Mutations in a minibinder against ribose 5-phosphate isomerase B

The target is bacterial ribose 5-phosphate isomerase B.

Target sequence: MRLVIASDHGGYELKEWLREQFAESSHTIEDLGPYNSDSVDYPDYAARVAGKVADGEADRGILVCGSGIGMSIAANKVDGIRAAVVQDVAHALLAAEHNNANILCLGARFTAPPLAADITDAWLTQECSGPRHHRRVQKIMDLQGH

Starting binder sequence: GEDGESEEDEEDDRRTAIKIALVKEFNRLAEKRAEKAAGTEDLEEVIASLRKSFQEFAILLKDFDVARALAALRELRQ

Predicted structure:
């Protein structure tokens, strides 16, 4: 998969660690910043990742901040995006299989690096399947069409 | 009408419940193994091995290969 990743300053170190874990994977991962741990506004980085995914320049995106919550809120403002905050591997499975999440949001203050990698692998390996899940995902997307 | 769950939906729910149970058990066993290694020089190797094992396990869950998933859990228990 073509992946994009970004963080705020609170998620910076976890983002860098994840980039290293996936550097030799079959996935490509493009870092959309930041490139140091100086304070930044997380919505700017959520918008970078969400834009790439919404435009089809990336297949999926990863956003890391302190809790993951703010990144999810910001990314979900972008049409075409289904961002999910995930803190365990069972939720990672469901975010992919049931919700067809195209952006994963992680909270660096609550998720140890090995767990973050397992969450990411679960989310990337599972696929949305079944007619009722696709139907419900379409209803989510229809909310944007107002 | 209001949602009658089909036999396909009931089967999907059963598969989902099985996958959730399997991944939770993997996580529980992996945490125990990491805790046992904590404070030893082996910790990094154990974490790397557990990560590789989980990558393989996630594929078994995608394929709904319960027999192999159960075998992987038995191996993790030692």
């Amino acid at each position: 998969m073509r992946l994009v990743i970004a963080s705020d300053h609170g998620g910076y170190e976890l983002k860098e660690w994840l980039r290293e874990q996936f550097a030799e994977s079959s996935h490509t991962i493009e870092d959309l910043g930041p490139y140091n741990s100086d304070s930044v506004d997380y919505p700017d980085y959520a918008a970078r990742v969400a834009g790439k995914v919404a435009d089809g320049e990336a297949d999926r995106g990863i956003l890391v901040c302190g809790s993951g919550i703010g990144m999810s809120i910001a990314a979900n403002k972008v049409d075409g995006i289904r961002a999910a905050v995930v803190q365990d591997v069972a939720h990672a499975l469901l975010a992919a299989e049931h919700n067809n999440a195209n952006i994963l949001c992680l909270g660096a203050r609550f998720t140890a690096p090995p767990l973050a990698a397992d969450i990411t692998d679960a989310w990337l390996t599972q696929e949305c399947s079944g007619p009722r899940h696709h139907r419900r995902v379409q209803k989510i997307m229809d909310l944007q069409g107002h | 009408g209001e949602d009658g769950e089909s036999e396909e939906d009931e089967e999907d729910d059963r598969r989902t419940a099985i996958k959730i149970a399997l991944v939770k058990e993997f996580n529980r066993l992996a945490e125990k193994r990491a805790e046992k290694a904590a404070g030893t020089e082996d910790l990094e190797e154990v974490i790397a091995s557990l990560r590789k094992s989980f990558q393989e396990f996630a594929i078994l869950l995608k394929d709904f290969d319960v027999a192999r998933a159960l075998a992987a859990l038995r191996e993790l228990r030692q």

All structures and binding effects described here are computed predictions; none is measured.

1. The first candidate changes the binder's aspartate 12 to threonine, isoleucine 59 to glutamine and alanine 67 to proline. Asp12 forms a salt bridge with target Arg132 and a hydrogen bond with His133, Ile59 grazes target Thr125, and Ala67 lies outside the interface. Carrying these mutations, the binder is predicted to attach less firmly, so the starting design remains the parent, the design on which candidates are built. Thr12 has no steady partner, and binder Thr16 shifts from target His98 to Glu97. The cause may be these altered contacts or a proline straining the third helix.

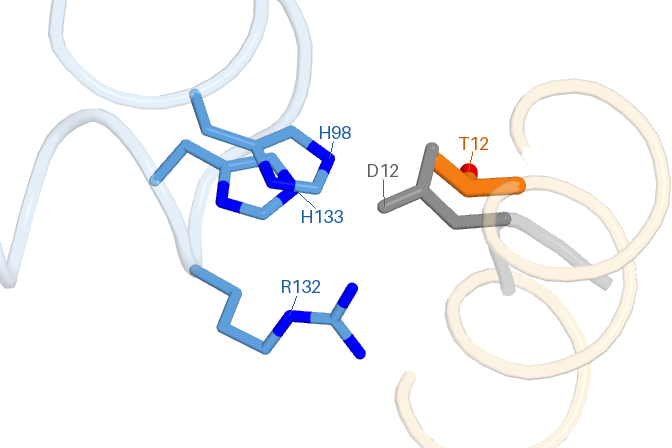
Aspartate 12 to threonine, with the old side chain gray, the new one orange, and target His98, Arg132 and His133 blue. These views use one predicted model apiece and draw its polar contacts as dashes; the description keeps to bonds found in a majority of the models.

2. This candidate changes threonine 16 to lysine and isoleucine 47 to valine. Thr16 rests against target His98 and hydrogen-bonds to it, while Ile47 meets target Pro114. The variant loses much of its predicted affinity. No reliable bound arrangement emerges; a long, positive lysine may fit poorly near target His98 and Arg132, though the valine could contribute.

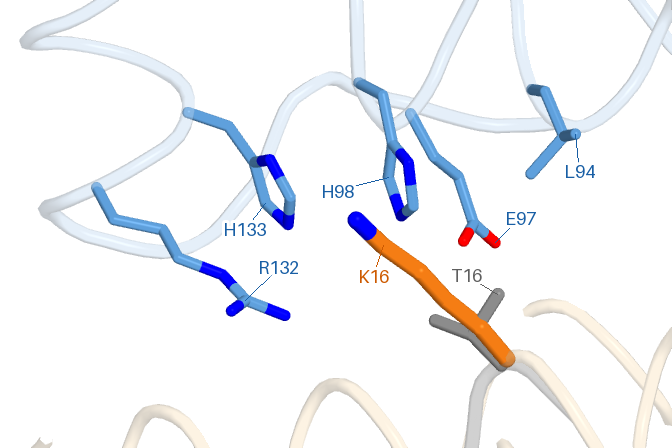
Threonine 16 to lysine, overlaid on the parent's pose near target Glu97, His98 and Arg132.

3. The mutations are aspartate 12 to glutamine, lysine 24 to serine and phenylalanine 54 to tyrosine. Asp12 pairs with target Arg132, Lys24 touches target Ala90, and Phe54 sits among target Val89, Asp118, Asp121 and Ala122. The complex is expected to form far less readily. The binder cannot be placed with confidence. Burying a tyrosine hydroxyl may be costly, but its effect is not separated from the others.

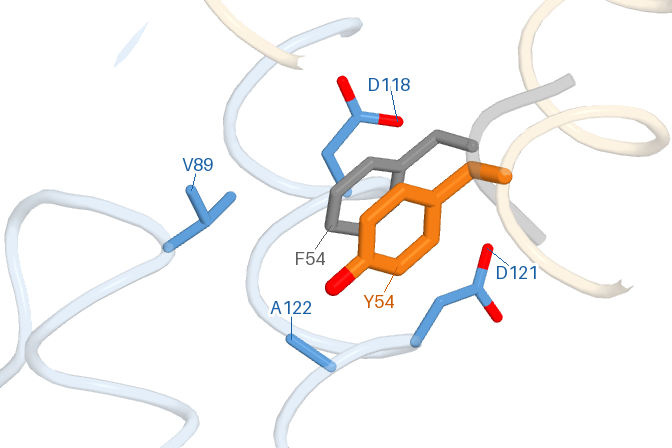
Phenylalanine 54 to tyrosine among target Val89, Asp118, Asp121 and Ala122.

4. Next come lysine 19 to arginine and alanine 58 to glutamine. Lys19 makes a salt bridge to target Glu97 and a hydrogen bond to Gln126; Ala58 lies on target Thr125, with a backbone hydrogen bond to Gln126. Grafting the pair onto the parent greatly loosens its modelled grip. No dependable pose results. Both positions adjoin target Gln126, where a broader charged group or an added polar amide may be hard to accommodate.

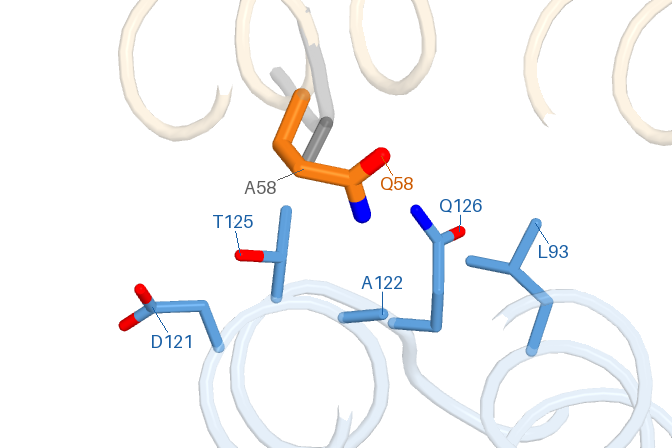
Alanine 58 to glutamine near target Ala122, Thr125 and Gln126.

5. This candidate combines aspartate 12 to histidine, isoleucine 20 to valine and arginine 51 to lysine. Asp12 engages target Arg132 and His133, Ile20 touches target Leu94, and Arg51 lies across target Ala117 and pairs with Asp121. The binder is predicted to attach much less firmly. His12 meets target Glu97 and hydrogen-bonds to Ser129, Val20 only skims the surface, and Lys51 turns to target Gln21. Lost salt bridges in both contacting helices are a plausible cause.

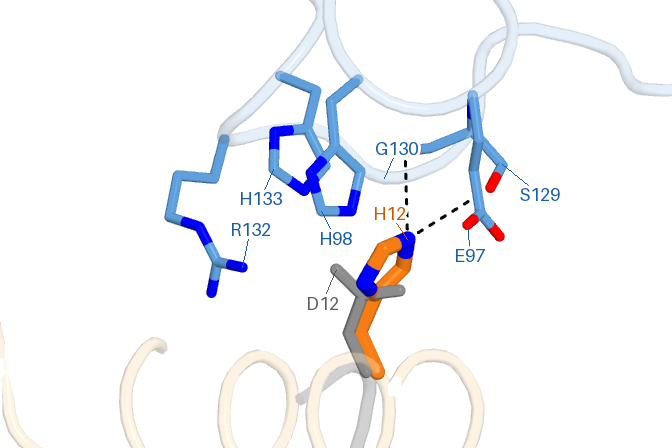
Aspartate 12 to histidine near target Glu97, Ser129, Arg132 and His133.

6. The mutations are phenylalanine 54 to alanine and lysine 62 to leucine. Phe54 occupies the patch around target Val89 and Ala122, and Lys62 leans on target Thr125. Computed affinity falls sharply. There is no trustworthy complex to inspect, but removing the ring probably leaves a hollow in the interface.

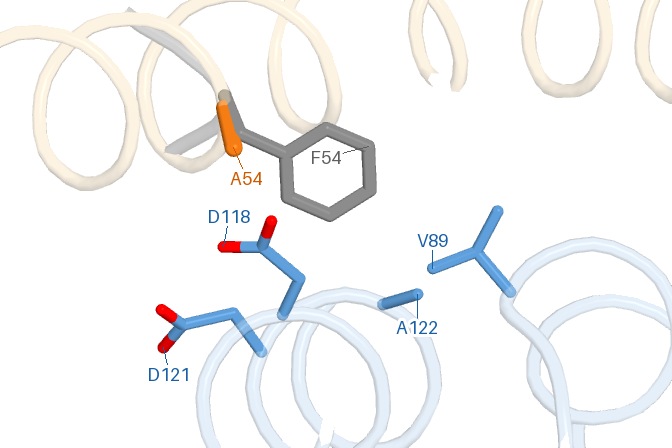
Phenylalanine 54 to alanine, overlaid on the parent's pose among target Val89, Asp118, Asp121 and Ala122.

7. This candidate changes glutamate 5 to aspartate, glutamine 55 to arginine and isoleucine 59 to glutamine. Glu5 has no lasting contact, Gln55 hydrogen-bonds to target Asp121, and Ile59 brushes target Thr125. The complex is predicted to form about as readily, and the parent stays. Arg55 touches target Asp121 without the hydrogen bond, while binder Arg51 gains a salt bridge to target Asp118. The gain and loss may offset each other.

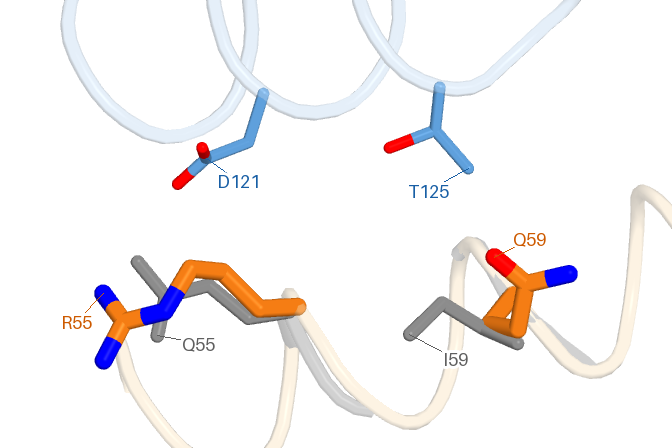
Glutamine 55 to arginine and isoleucine 59 to glutamine beside target Asp121 and Thr125.

8. Next are arginine 51 to glutamine and isoleucine 59 to histidine. Arg51 contacts target Ala117 and Asp121, and Ile59 just reaches target Thr125. Together they greatly loosen the predicted grip. Gln51 moves to target Pro114, and His59 settles against Thr125 of the target. As in candidate 5, a large loss accompanies removal of the arginine, suggesting that its salt bridge matters.

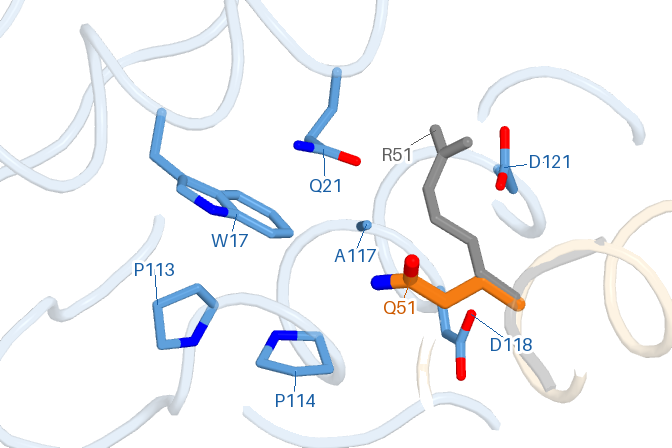
Arginine 51 to glutamine near target Pro114, Ala117, Asp118 and Asp121.

9. The mutations are isoleucine 20 to valine and lysine 32 to alanine. Ile20 rests on target Leu94, and Lys32 has no steady partner. Carrying both, the binder is expected to attach about as firmly, and neither is kept. Val20 still reaches target Leu94, so the smaller side chain seems sufficient, and the loss in candidate 5 more likely stems from its other mutations.

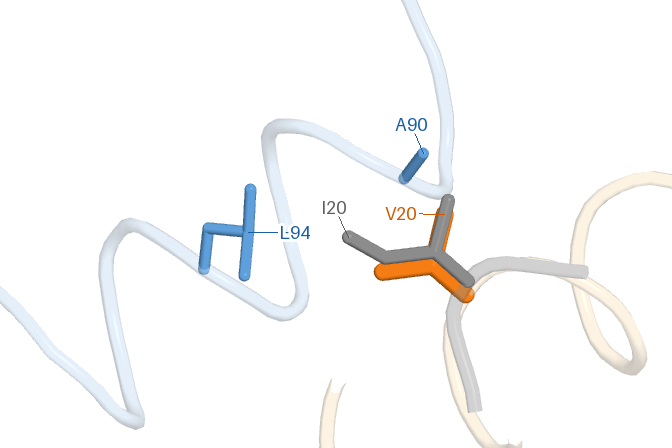
Isoleucine 20 to valine beside target Ala90 and Leu94.

10. This candidate changes lysine 24 to glutamate and glutamine 55 to arginine. Lys24 touches target Ala90, and Gln55 hydrogen-bonds to target Asp121. The variant gains predicted affinity and becomes the parent. Glu24 and Arg55 lie against the same partners, and binder Arg51 again adds a salt bridge to target Asp118. Since candidate 7 includes Arg55 without a gain, Glu24 may make the difference, though its contacts do not show why.

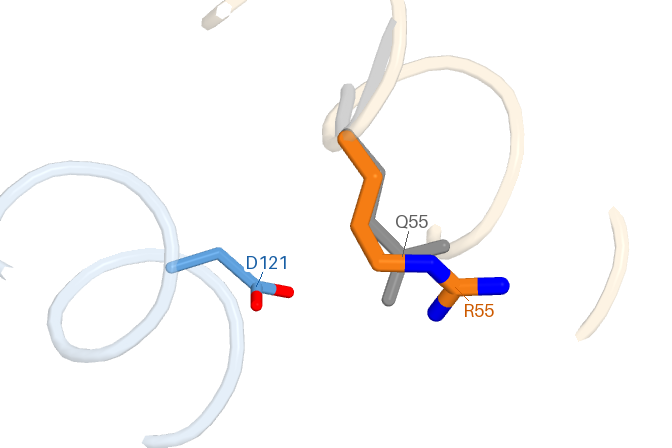
Glutamine 55 to arginine beside target Asp121.

11. Next come asparagine 27 to alanine and alanine 34 to glutamine. Asn27 lies against target Val89, while Ala34 makes no stable contact. The complex is predicted to form more readily, and both mutations pass into the parent. Ala27 only grazes target Val89, and Gln34 brushes target Pro114. Such light contacts explain little, but taking a polar amide away from a nonpolar surface may help.

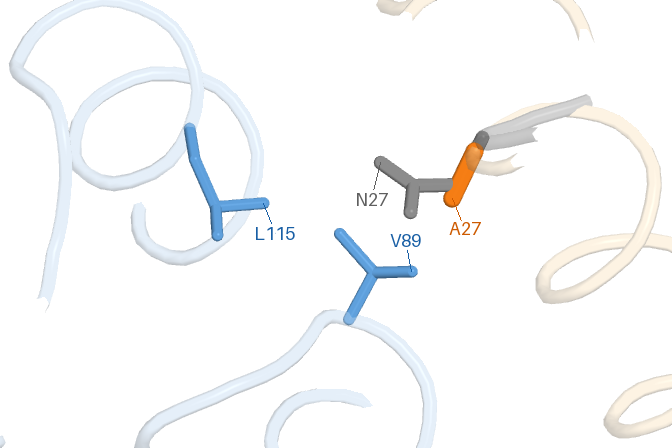
Asparagine 27 to alanine near target Val89 and Leu115.

12. The mutations are glutamate 2 to leucine, phenylalanine 54 to alanine and leucine 61 to histidine. Glu2 is free of the target, Phe54 fills the patch at target Val89 and Ala122, and Leu61 skims target Leu93 and Gln126. Grafting them onto the parent severely weakens its modelled grip. The binder has no reliable placement, as in candidate 6, which strengthens the inference that the ring is needed.

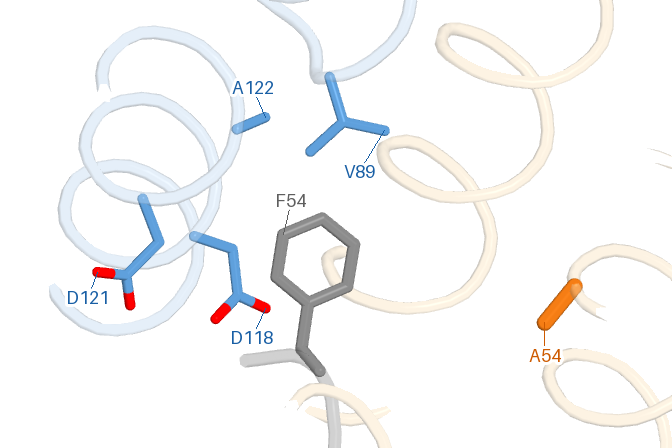
Phenylalanine 54 to alanine, laid onto the parent's pose beside target Val89, Asp118, Asp121 and Ala122.

13. This candidate combines lysine 19 to arginine, glutamate 24 to arginine and leucine 61 to serine. Lys19 links target Glu97 and Gln126, Glu24 touches target Ala90, and Leu61 lightly meets target Leu93 and Gln126. The binder is predicted to attach far less firmly. Its pose is uncertain. Arg19 is shared with candidate 4 and is therefore suspect, although the charge reversal or the lost leucine could also be responsible.

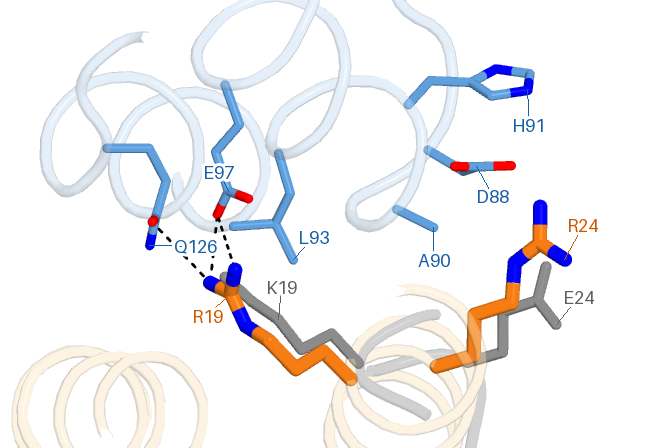
Lysine 19 to arginine and glutamate 24 to arginine near target Ala90, Glu97 and Gln126.

14. Next are serine 6 to threonine, glutamine 34 to alanine and alanine 58 to leucine. Ser6 has no steady contact, Gln34 grazes target Pro114, and Ala58 meets target Thr125 and Gln126. The variant roughly keeps its computed affinity, and the parent stands. Leu58 retains the backbone hydrogen bond and extends to target Asp121 and Ala122, while binder Phe54 loses touch with that aspartate. Packing seems redistributed with little net benefit.

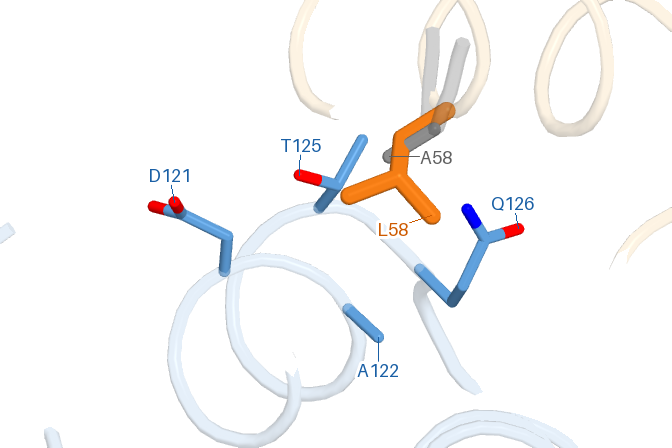
Alanine 58 to leucine against target Asp121, Ala122, Thr125 and Gln126.

15. The mutations are valine 23 to alanine, alanine 30 to arginine and alanine 58 to leucine. Val23 nestles among target Val89, Ala90 and Leu93, Ala30 has no partner, and Ala58 meets target Thr125 and Gln126. The complex is expected to form less readily. Ala23 scarcely reaches the target, and Leu58 lacks the backbone hydrogen bond. Arg30 pairs with target Asp118, but binder Arg51 loses that pairing. Thinner nonpolar packing is a likely cost, with the new salt bridge merely replacing an old one.

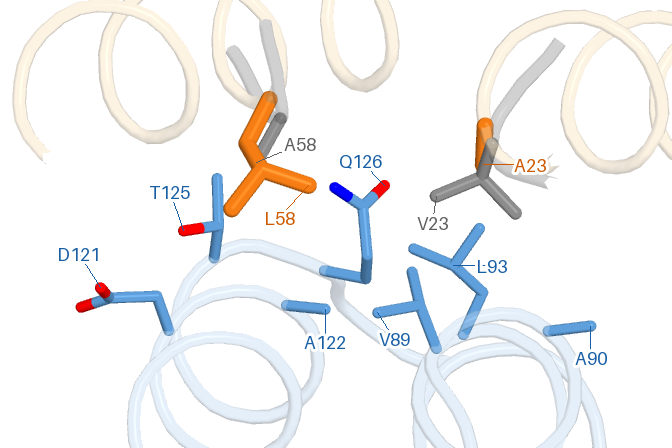
Alanine 58 to leucine and valine 23 to alanine near target Val89, Leu93, Ala122 and Thr125.

16. This candidate changes aspartate 12 to asparagine and alanine 58 to leucine. Asp12 engages target Arg132 and His133, and Ala58 lies on target Thr125. Adding the pair leaves the predicted grip about unchanged, so the parent is retained. Leu58 packs as in candidate 14, and Asn12 hydrogen-bonds to target Ser129 and His133. Binder positions 9 and 12 both lose salt bridges to target Arg132, which suggests that neutral hydrogen bonds can substitute here.

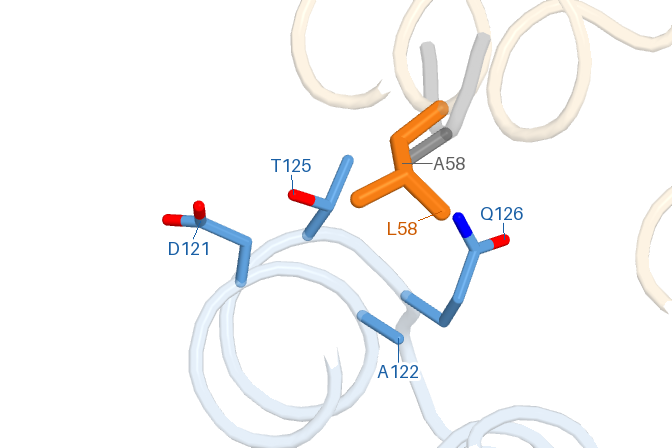
Alanine 58 to leucine beside target Asp121, Ala122, Thr125 and Gln126.

17. Next come lysine 19 to histidine and arginine 55 to asparagine. Lys19 bonds with target Glu97 and Gln126, and Arg55 rests on target Asp121. Carrying these mutations, the binder is predicted to attach much less firmly. No convincing pose is found. Histidine is shorter than lysine and mostly uncharged, so it probably cannot keep the salt bridge, though Asn55 may share the blame.

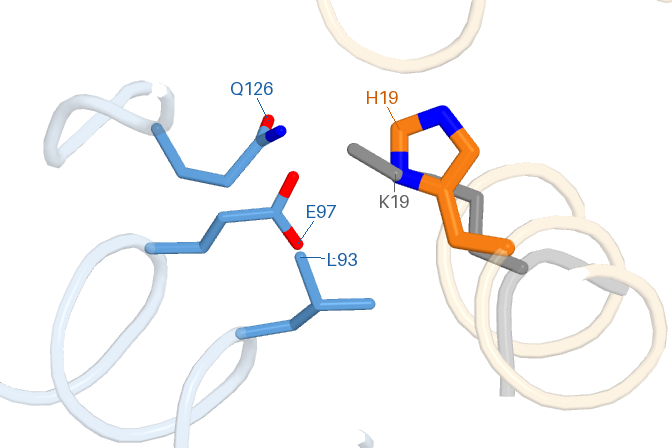
Lysine 19 to histidine near target Leu93, Glu97 and Gln126.

18. The mutations are aspartate 12 to asparagine, alanine 27 to methionine and alanine 58 to leucine. Asp12 engages target Arg132 and His133, Ala27 grazes target Val89, and Ala58 meets target Thr125 and Gln126. The variant gains predicted affinity and becomes the parent. Met27 lies against target Val89, Asn12 hydrogen-bonds to target Ser129, and Leu58 covers target Asp121, Ala122 and Thr125. Binder Glu8 also reaches target Pro131. Only the methionine distinguishes this candidate from candidate 16, so it accounts for the gain in this setting, probably by giving the target's valine a long nonpolar partner.

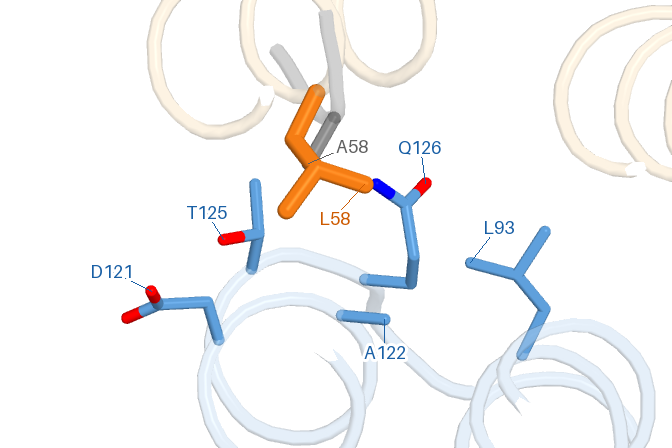
Alanine 58 to leucine among target Leu93, Asp121, Ala122, Thr125 and Gln126.

19. This candidate changes isoleucine 20 to valine, glutamate 35 to alanine and arginine 68 to glycine. Ile20 now touches target Ala90, Leu93 and Leu94, while the other two have no steady contact. The complex is predicted to form about as readily, and the parent stays. Val20 keeps only target Leu94, which again appears to be enough.

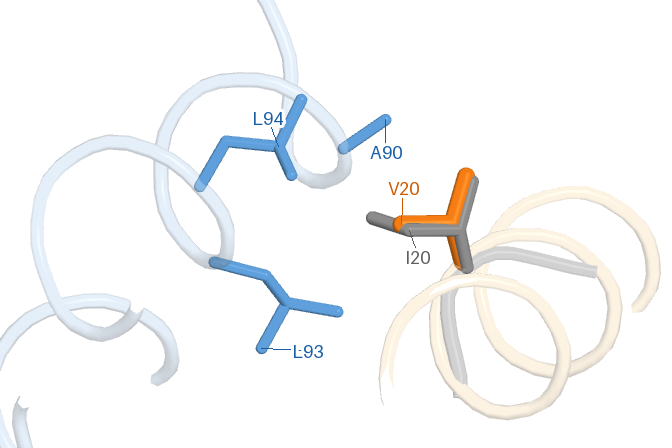
Isoleucine 20 to valine beside target Ala90, Leu93 and Leu94.

The best design is candidate 18, predicted to bind far better than the starting binder. It carries Asn12, Glu24, Met27, Gln34, Arg55 and Leu58.

Final binder sequence: GEDGESEEDEENDRRTAIKIALVEEFMRLAEKRQEKAAGTEDLEEVIASLRKSFREFLILLKDFDVARALAALRELRQ

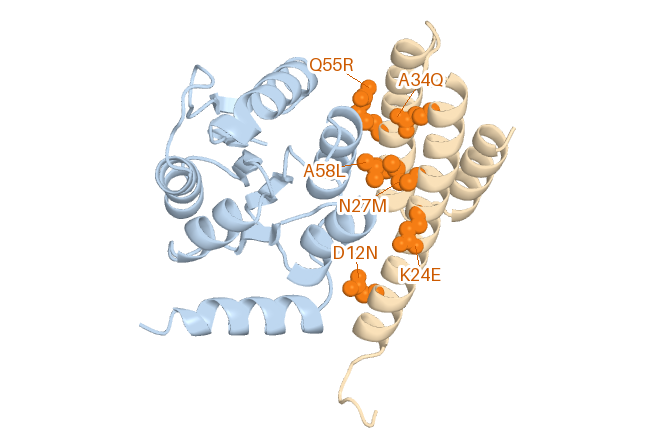
The final complex, with the target pale blue, the binder pale orange and side chains that differ from the start as orange spheres.

The predictions favor two binder helices sharing a nonpolar contact surface. Binder Phe54 sits against target Val89 and Ala122, binder Val23 covers target Val89 and Leu93, and a long nonpolar side chain at binder position 27 adds to the packing on that same valine. Position 20 accepts isoleucine or valine against target Leu94, and position 58 accepts alanine or leucine against target Thr125.

Around this core, they favor positive side chains facing the target's acids: lysine at binder position 19 for target Glu97, and arginine at position 51 for target Asp118 and Asp121. Charge alone seems insufficient, since candidates exchanging lysine and arginine at either site fare much worse. Binder Thr16 suits target His98, binder Asp13 pairs with target Arg132, and position 12 can be aspartate or asparagine.

The predictions argue against shrinking binder Phe54 or Val23, adding a hydroxyl to that ring, replacing Lys19 or Arg51, and placing lysine at position 16 or glutamine at position 58. Each of these warnings rests on candidates with several mutations, and the best supported concern positions 19, 51 and 54, where large predicted losses recur.